Mutating a minibinder against MJ1027

The target is the uncharacterized protein MJ1027 from Methanocaldococcus jannaschii.

Target sequence: MLFMKYEGEIAIGPVHPTMLEPHRLRLFIEDEIIKEAELVIGVNYRGIELIMEGLPPEKISILSEKICGICSHIHVWCNVTVTERGCDIEVPERAEYIRAIVEELERLHSHMLLFGHAFEVLGFETMAFRAFMIREPIMQILGEITGGRAQYSCPIIGGIRPRCNIKESKIPALLERLEKFEENLKKLLERTVNDPMIMSRIKDVGVLDKKTAKKLHALGPTARGSGIHSDMRKMGQVPVYDNFEFEEIVFDDGDVFSRLAVRFYECFESVKIIRQGLKDLPNLDKRIYNPNYELKEFKPIDVYNEAQRGQVYYSYGLDENGRVRQVKIRTPTATNLACMEAILPGHHVSDAELIIASCDPCFTCTDRMIVVKENKI

Starting binder sequence: STIKITVRVETNGKTTRFTYEFKHPRELIELLERLEELMYKYGAEKLTVTVETDSPELVEMWAEQFEWLLRQYGFKEVRITYEGNKLTIRAEKE

In silico complex, binder last:
Amino acid sequence: MLFMKYEGEIAIGPVHPTMLEPHRLRLFIEDEIIKEAELVIGVNYRGIELIMEGLPPEKISILSEKICGICSHIHVWCNVTVTERGCDIEVPERAEYIRAIVEELERLHSHMLLFGHAFEVLGFETMAFRAFMIREPIMQILGEITGGRAQYSCPIIGGIRPRCNIKESKIPALLERLEKFEENLKKLLERTVNDPMIMSRIKDVGVLDKKTAKKLHALGPTARGSGIHSDMRKMGQVPVYDNFEFEEIVFDDGDVFSRLAVRFYECFESVKIIRQGLKDLPNLDKRIYNPNYELKEFKPIDVYNEAQRGQVYYSYGLDENGRVRQVKIRTPTATNLACMEAILPGHHVSDAELIIASCDPCFTCTDRMIVVKENKI
Amino acid sequence: STIKITVRVETNGKTTRFTYEFKHPRELIELLERLEELMYKYGAEKLTVTVETDSPELVEMWAEQFEWLLRQYGFKEVRITYEGNKLTIRAEKE
Repeated sequence: MLFMKYEGEIAIGPVHPTMLEPHRLRLFIEDEIIKEAELVIGVNYRGIELIMEGLPPEKISILSEKICGICSHIHVWCNVTVTERGCDIEVPERAEYIRAIVEELERLHSHMLLFGHAFEVLGFETMAFRAFMIREPIMQILGEITGGRAQYSCPIIGGIRPRCNIKESKIPALLERLEKFEENLKKLLERTVNDPMIMSRIKDVGVLDKKTAKKLHALGPTARGSGIHSDMRKMGQVPVYDNFEFEEIVFDDGDVFSRLAVRFYECFESVKIIRQGLKDLPNLDKRIYNPNYELKEFKPIDVYNEAQRGQVYYSYGLDENGRVRQVKIRTPTATNLACMEAILPGHHVSDAELIIASCDPCFTCTDRMIVVKENKI
Repeated sequence: STIKITVRVETNGKTTRFTYEFKHPRELIELLERLEELMYKYGAEKLTVTVETDSPELVEMWAEQFEWLLRQYGFKEVRITYEGNKLTIRAEKE
């Protein structure tokens, strides 16, 4: 009997009209078992950093927003924070609270989108429909607060846009809507863990052990599903979160179930943060913007925050003419893709899409290097 | 599974109708984005959502979630009727 060997490719992320080549995961398969996985990186991984060089910091916020349609707020927040810290600009407490509330709403809708995708990959259509419908009220809330479902443009240097201020009269309705979302999320979790067909596909599958996760520098829920304590919100990198009581969610088994469970329970923690933030807003000073800031020269500084997929890192300085220099941006996608290369060997090819989905790679963030070129700068 | 959603929107006496027959659950996101556009861009006054499905376990979820969603868009009179495998949600602003 002859061996059957073949090479397969899984496209990771959509082919954008202006992108030349998406990232690809190349699988080497023998008898339907994955023997090796190789990540093939797309073109122009430094494009956005180069485009940002020499621009005023206000224009960097516009470009940062376009990096990721799903996680645009965290990128804009990181960007304004670099300038704010480098120039010693005071940001009103109310603005920082609203920045965090919007980020946690972004975490909610991103995790719900992943659950829907994971169920779709598994062929559980009913569960996928449930996840997408449960997500929609969060999109409505974001649209009401920020004016948009994506690319919210909420943070500005020194505060937030006036449109994004949350009126106190709206808070009771927002809290009620959040409670309803939480009820539906509990039902979705219960249906997942009590379904033996679902559990048989996700438990003990796609294991990333803690040692390998550390070696490959796994980030975010991918790392926390493998027993690693790493959350920029808990490590003092984002000071506003010191005002909120919430838990870092960590599971130890490193399987698909653990990576999904981290995200499920993080949604409940996000609800807690948003609820606390909304309840505190009426007691805060009403300022949302510092009009009296001055830009100054500074050497590159590092800013960290916790996106839905893990750590986001921004670094740049301003020169004596107020222009951005030495831009460095890192997202969790690159390191989490390396984890996929390590996880996939030894698995049946039919599990490949699920394992990939459970790591939640943000191909939009990666592909944005090409999309930014369309911004006609 | 077979799921068909028909939406009728009435604005200033003009009626718009569209139907989605889902091949993939992800297409629900497209429907929901279209609904939001109709609510905010065109100022819908009356809305009818008809869900036809051979999956009765989804009917209660569709009814609950669509009613809640439409009330968030500002519809105050929301009526739900069931007819076999067909769910109809009618909403009007007051």

All structures and effects on binding described here were predicted by computation, and none was measured.

The first mutant, Leu69Gln, underperformed the starting binder in silico. Leu69, on the binder's second helix, had rested against the target's Glu136 and Gln140, whereas glutamine reached only Gln140. Nearby, the binder's Gln65 lost its hydrogen bond to target Asn184. Even polar side chains have carbon-rich stems, and these may have favored a hydrophobic neighbor. The starting binder remained the parent sequence, the best design so far and the basis for each new mutant.

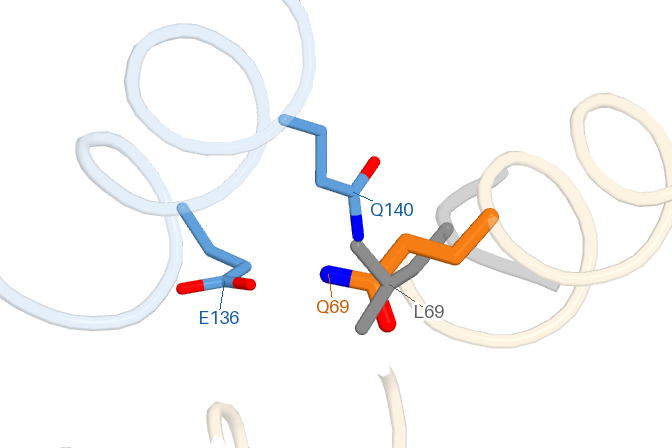
Leu69Gln, with the old side chain in gray, the new one in orange, and target Glu136 and Gln140 in blue. Only one of the repeated predictions is pictured each time, with dashes for its possible hydrogen bonds; a bond that most other predictions lack is treated as absent in the text.

With Leu58Phe/Glu64Lys, the modelled interaction became far weaker. On the binder's second helix, Leu58 had touched target Thr126, and Glu64 had formed a salt bridge with target Lys180. The mutant could not be placed reliably, leaving its contacts unknown. Lysine facing lysine would be repulsive, and phenylalanine might have been too bulky, but the two effects could not be separated.

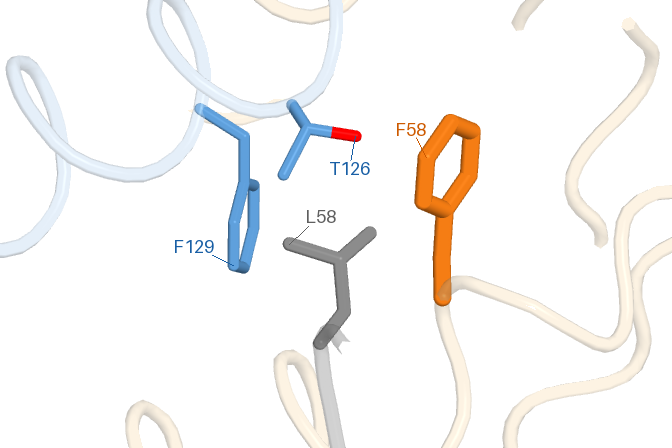
Leu58Phe, shown with the target's Thr126 and Phe129.

Trp68Met/Leu69Ser also underperformed heavily in silico. The binder's Trp68 had covered target Pro137, Arg177 and Lys180, next to the patch occupied by its neighbor Leu69. No dependable bound structure emerged. Shrinking adjacent side chains probably removed too much hydrophobic surface from the second helix, although either mutation could have dominated.

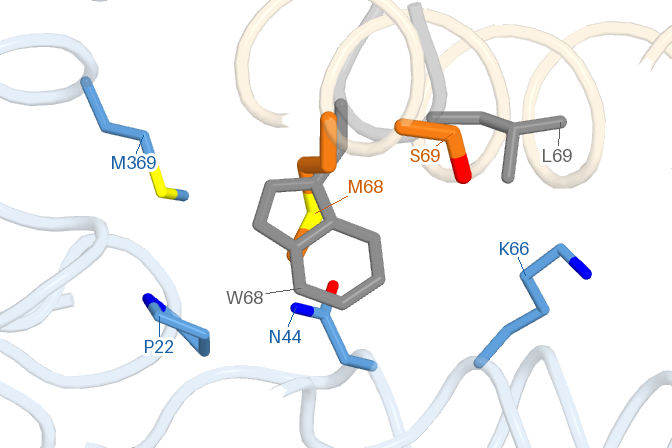
Trp68Met/Leu69Ser, with the old binder laid onto the new pose and target Pro22, Asn44, Lys66 and Met369 drawn.

Met61Asp greatly weakened the modelled interaction. Methionine had extended from the second helix to the target's Arg130 and Met133, while the mutant's position on the target was uncertain. An acid near an arginine can look attractive, but the cost of burying a short, charged group in place of methionine likely outweighed any attraction.

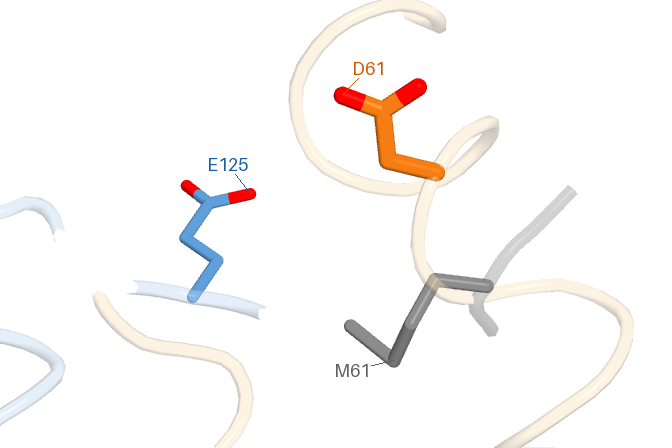
Met61Asp and target Glu125, with the old binder superimposed on the new pose.

On the binder's first helix, Leu28Phe underperformed the parent sequence by a wide margin in silico. Leucine had nestled against target Phe129 and Met133, and the mutant had no trustworthy binding geometry. Since both side chains are hydrophobic, the size and rigidity of the ring were the likelier problem.

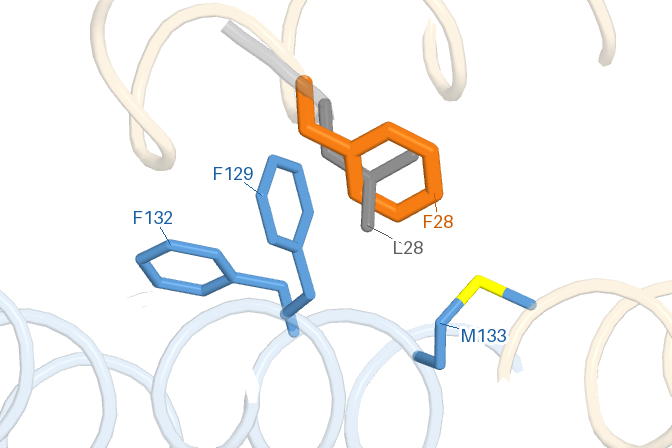
Leu28Phe beside the target's Phe129, Phe132 and Met133.

Ile29Leu/Leu69Ile made the modelled interaction much stronger. On the binder's first helix, Leu29 kept isoleucine's contact with target Phe132 and also reached Leu113. On the second, Ile69 retained target Glu136 and Gln140, added Met133, and formed a backbone hydrogen bond with Gln140. Leucine and isoleucine differ only in where they branch, so the gain probably came from a closer fit, though neither mutation could be credited alone. The double mutant became the parent sequence.

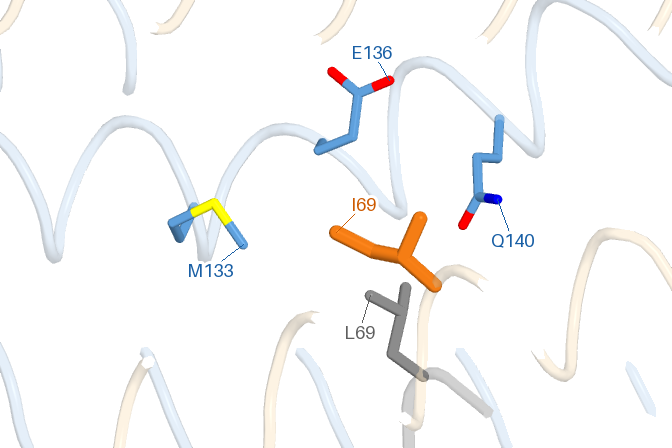
Leu69Ile among target residues Met133, Glu136 and Gln140.

Against this new parent sequence, Pro25Ala underperformed in silico. Proline, early in the first helix, had fitted among the target's Glu120, Glu125, Ala128, Phe129 and Phe132. Alanine kept the hydrophobic partners and made a backbone hydrogen bond to Glu120, but no longer lay against either glutamate. The proline ring apparently filled this site better than a methyl group.

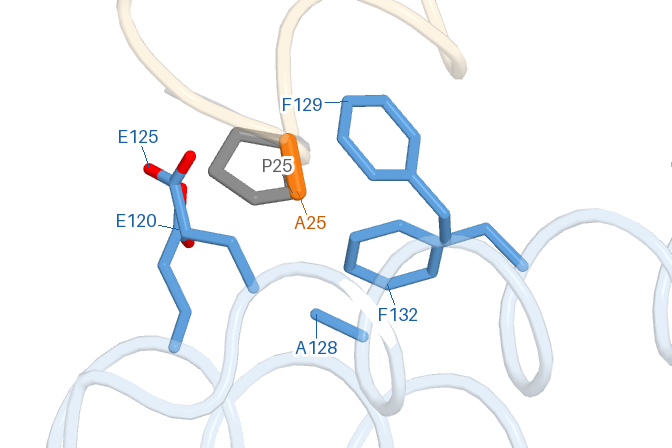
Pro25Ala with target Glu120, Glu125, Ala128, Phe129 and Phe132.

The mutation Trp62Met left the modelled interaction weaker. From the second helix, tryptophan had met both Phe129 and Met133 of the target, whereas methionine met only Phe129. The binder's Leu32 also lost touch with target Met133, and its Leu29 with target Leu113. A slender, flexible chain may have supported this hydrophobic cluster less well than a ring.

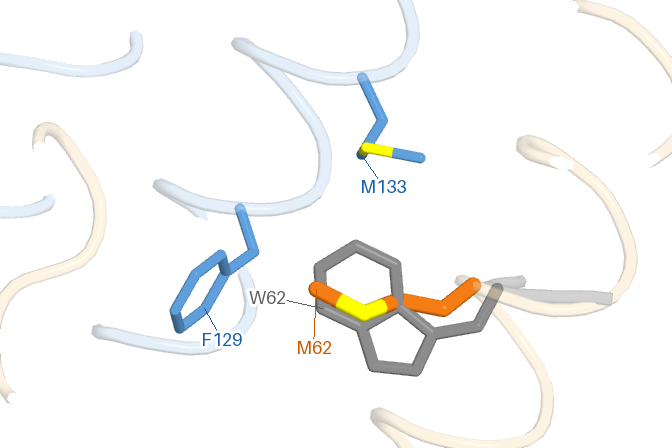
Trp62Met next to the target's Phe129 and Met133.

Trp62Phe slightly outperformed the parent sequence in silico. Phenylalanine preserved the contacts with target Phe129 and Met133. Around it, the binder's Leu58 reached target Phe129, and its Glu57 exchanged a backbone hydrogen bond with target Arg130 for a salt bridge. Read alongside the methionine mutant, this suggested that an aromatic ring suited the site, with the smaller ring perhaps letting its neighbors settle. Phe62 was carried forward.

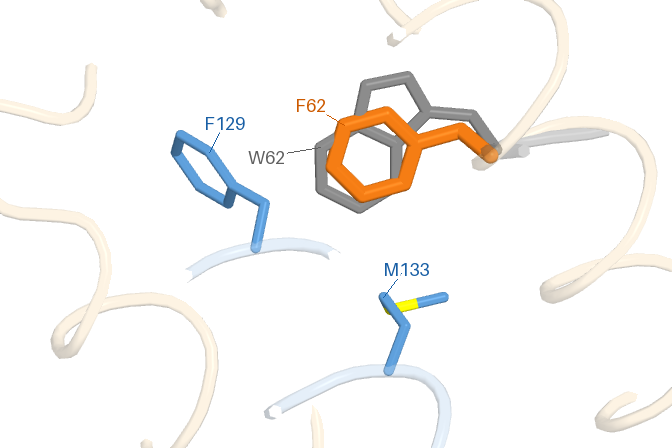
Trp62Phe next to the target's Phe129 and Met133.

With Glu36Ser, the modelled interaction was essentially unchanged. Glutamate, on the first helix, had made a salt bridge with target Arg149 while sitting close to the like charge of target Glu136. Serine hydrogen-bonded to Arg149 instead, and the binder's Glu33 took up a salt bridge with that arginine. Lost attraction, relieved repulsion and the new pairing may have balanced out. The mutation was not kept.

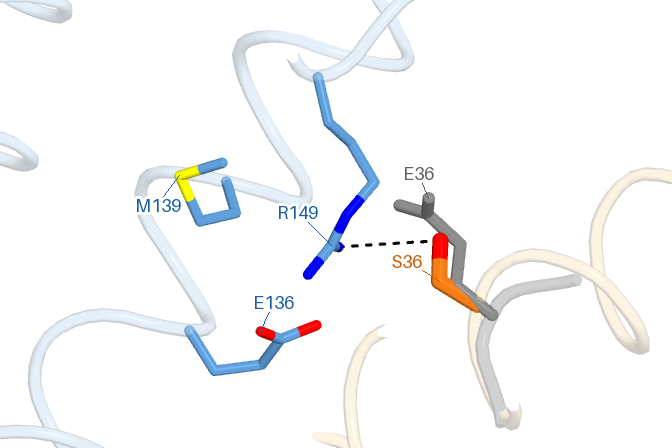
Glu36Ser, shown with target Glu136, Met139 and Arg149.

Glu36Asp gave a slightly stronger modelled interaction. Like glutamate, the shorter aspartate paired with target Arg149 and stayed near target Glu136. The only added contact lay elsewhere, between the binder's Gln72 and target Gln140, so the local contacts did not explain the small gain. Asp36 joined the parent sequence.

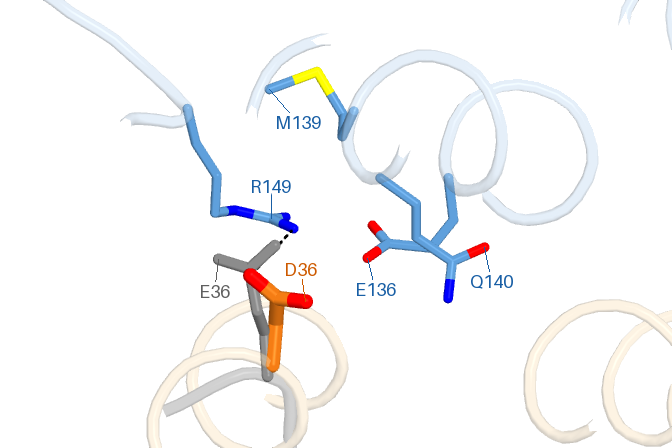
Glu36Asp, shown with target Glu136, Met139, Gln140 and Arg149.

The mutant Pro25Lys/Glu57Trp underperformed severely in silico. In the parent sequence, Pro25 had occupied its niche by target Phe129 and Phe132, while Glu57 on the second helix had formed salt bridges with target Arg130 and Arg191. The mutant's placement was too uncertain to interpret. Lysine may have fitted the niche poorly despite the nearby target glutamates, and tryptophan could not form salt bridges, so either or both may have been responsible.

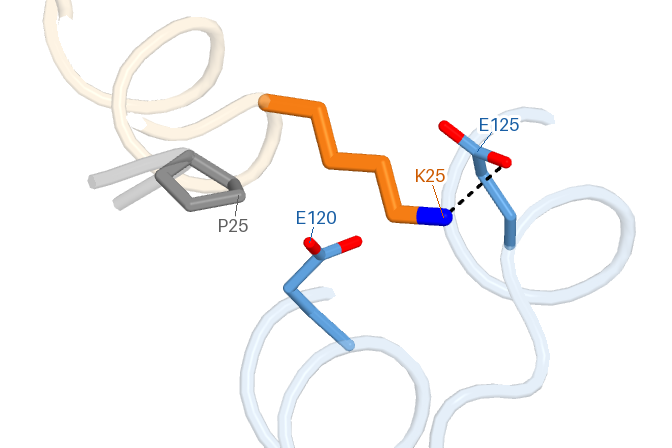
Pro25Lys with target Glu120 and Glu125, the old binder overlaid on the new pose.

Phe22Tyr, in a binder loop, weakened the modelled interaction. Phenylalanine had leaned on target Phe129, but tyrosine gave up that contact to touch and hydrogen-bond with target Glu125. Although the binder's Tyr20 picked up a contact with Phe129, its Leu29 lost target Leu113. The new hydrogen bond seemingly did not repay the disturbed packing.

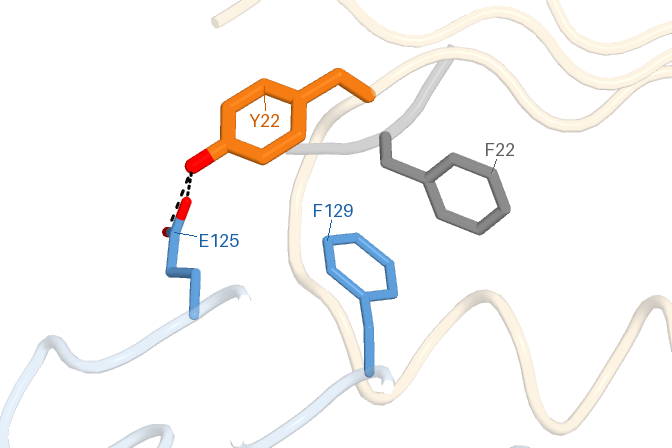
Phe22Tyr alongside the target's Glu125 and Phe129.

Leu32Ile underperformed the parent sequence in silico. Leucine had spanned target Met133 and Glu136 from the first helix, whereas isoleucine touched only Glu136. Contacts from the binder's Leu29 and Ile69 to target Leu113 and Pro137, respectively, also disappeared. Branching closer to the backbone probably cost this side chain its reach, a reminder that swaps between isomers must be judged site by site.

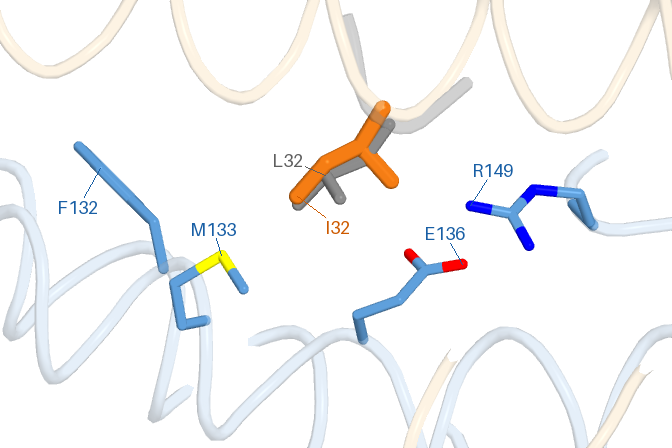
Leu32Ile with target Phe132, Met133, Glu136 and Arg149.

The best design overall carried Ile29Leu/Glu36Asp/Trp62Phe/Leu69Ile and far outperformed the starting binder in silico.

Final binder sequence: STIKITVRVETNGKTTRFTYEFKHPRELLELLERLDELMYKYGAEKLTVTVETDSPELVEMFAEQFEWILRQYGFKEVRITYEGNKLTIRAEKE

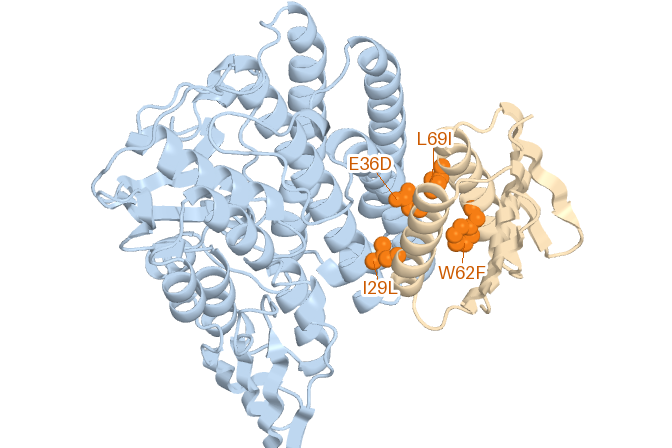
The whole final complex, with the target in pale blue, the binder in pale orange, and side chains that differ from the start as orange spheres.

The predictions favored a binder whose two helices fit closely around the target's hydrophobic Phe129, Phe132 and Met133. On the binder, that meant proline at 25, leucine at 28 and 32, methionine at 61, and an aromatic ring at 62, where phenylalanine had a slight edge, all supported by the loop residue Phe22. Leucine at 29 and isoleucine at 69 were favored as a pair, and Trp68 extended the interface toward target Pro137.

Around this core, the binder's acidic Asp36, Glu57 and Glu64 met the target's arginines and lysine, while its Arg26 paired with target Glu120. Of these, only position 36 was varied alone, and it tolerated serine while slightly preferring aspartate. The predictions argued against putting charged or polar groups in the hydrophobic sites, enlarging Leu28 to a ring, trimming Pro25, or moving the branch of Leu32. Less certainly, because those mutations came in pairs, they also disfavored giving up Trp68 or the acids at binder positions 57 and 64.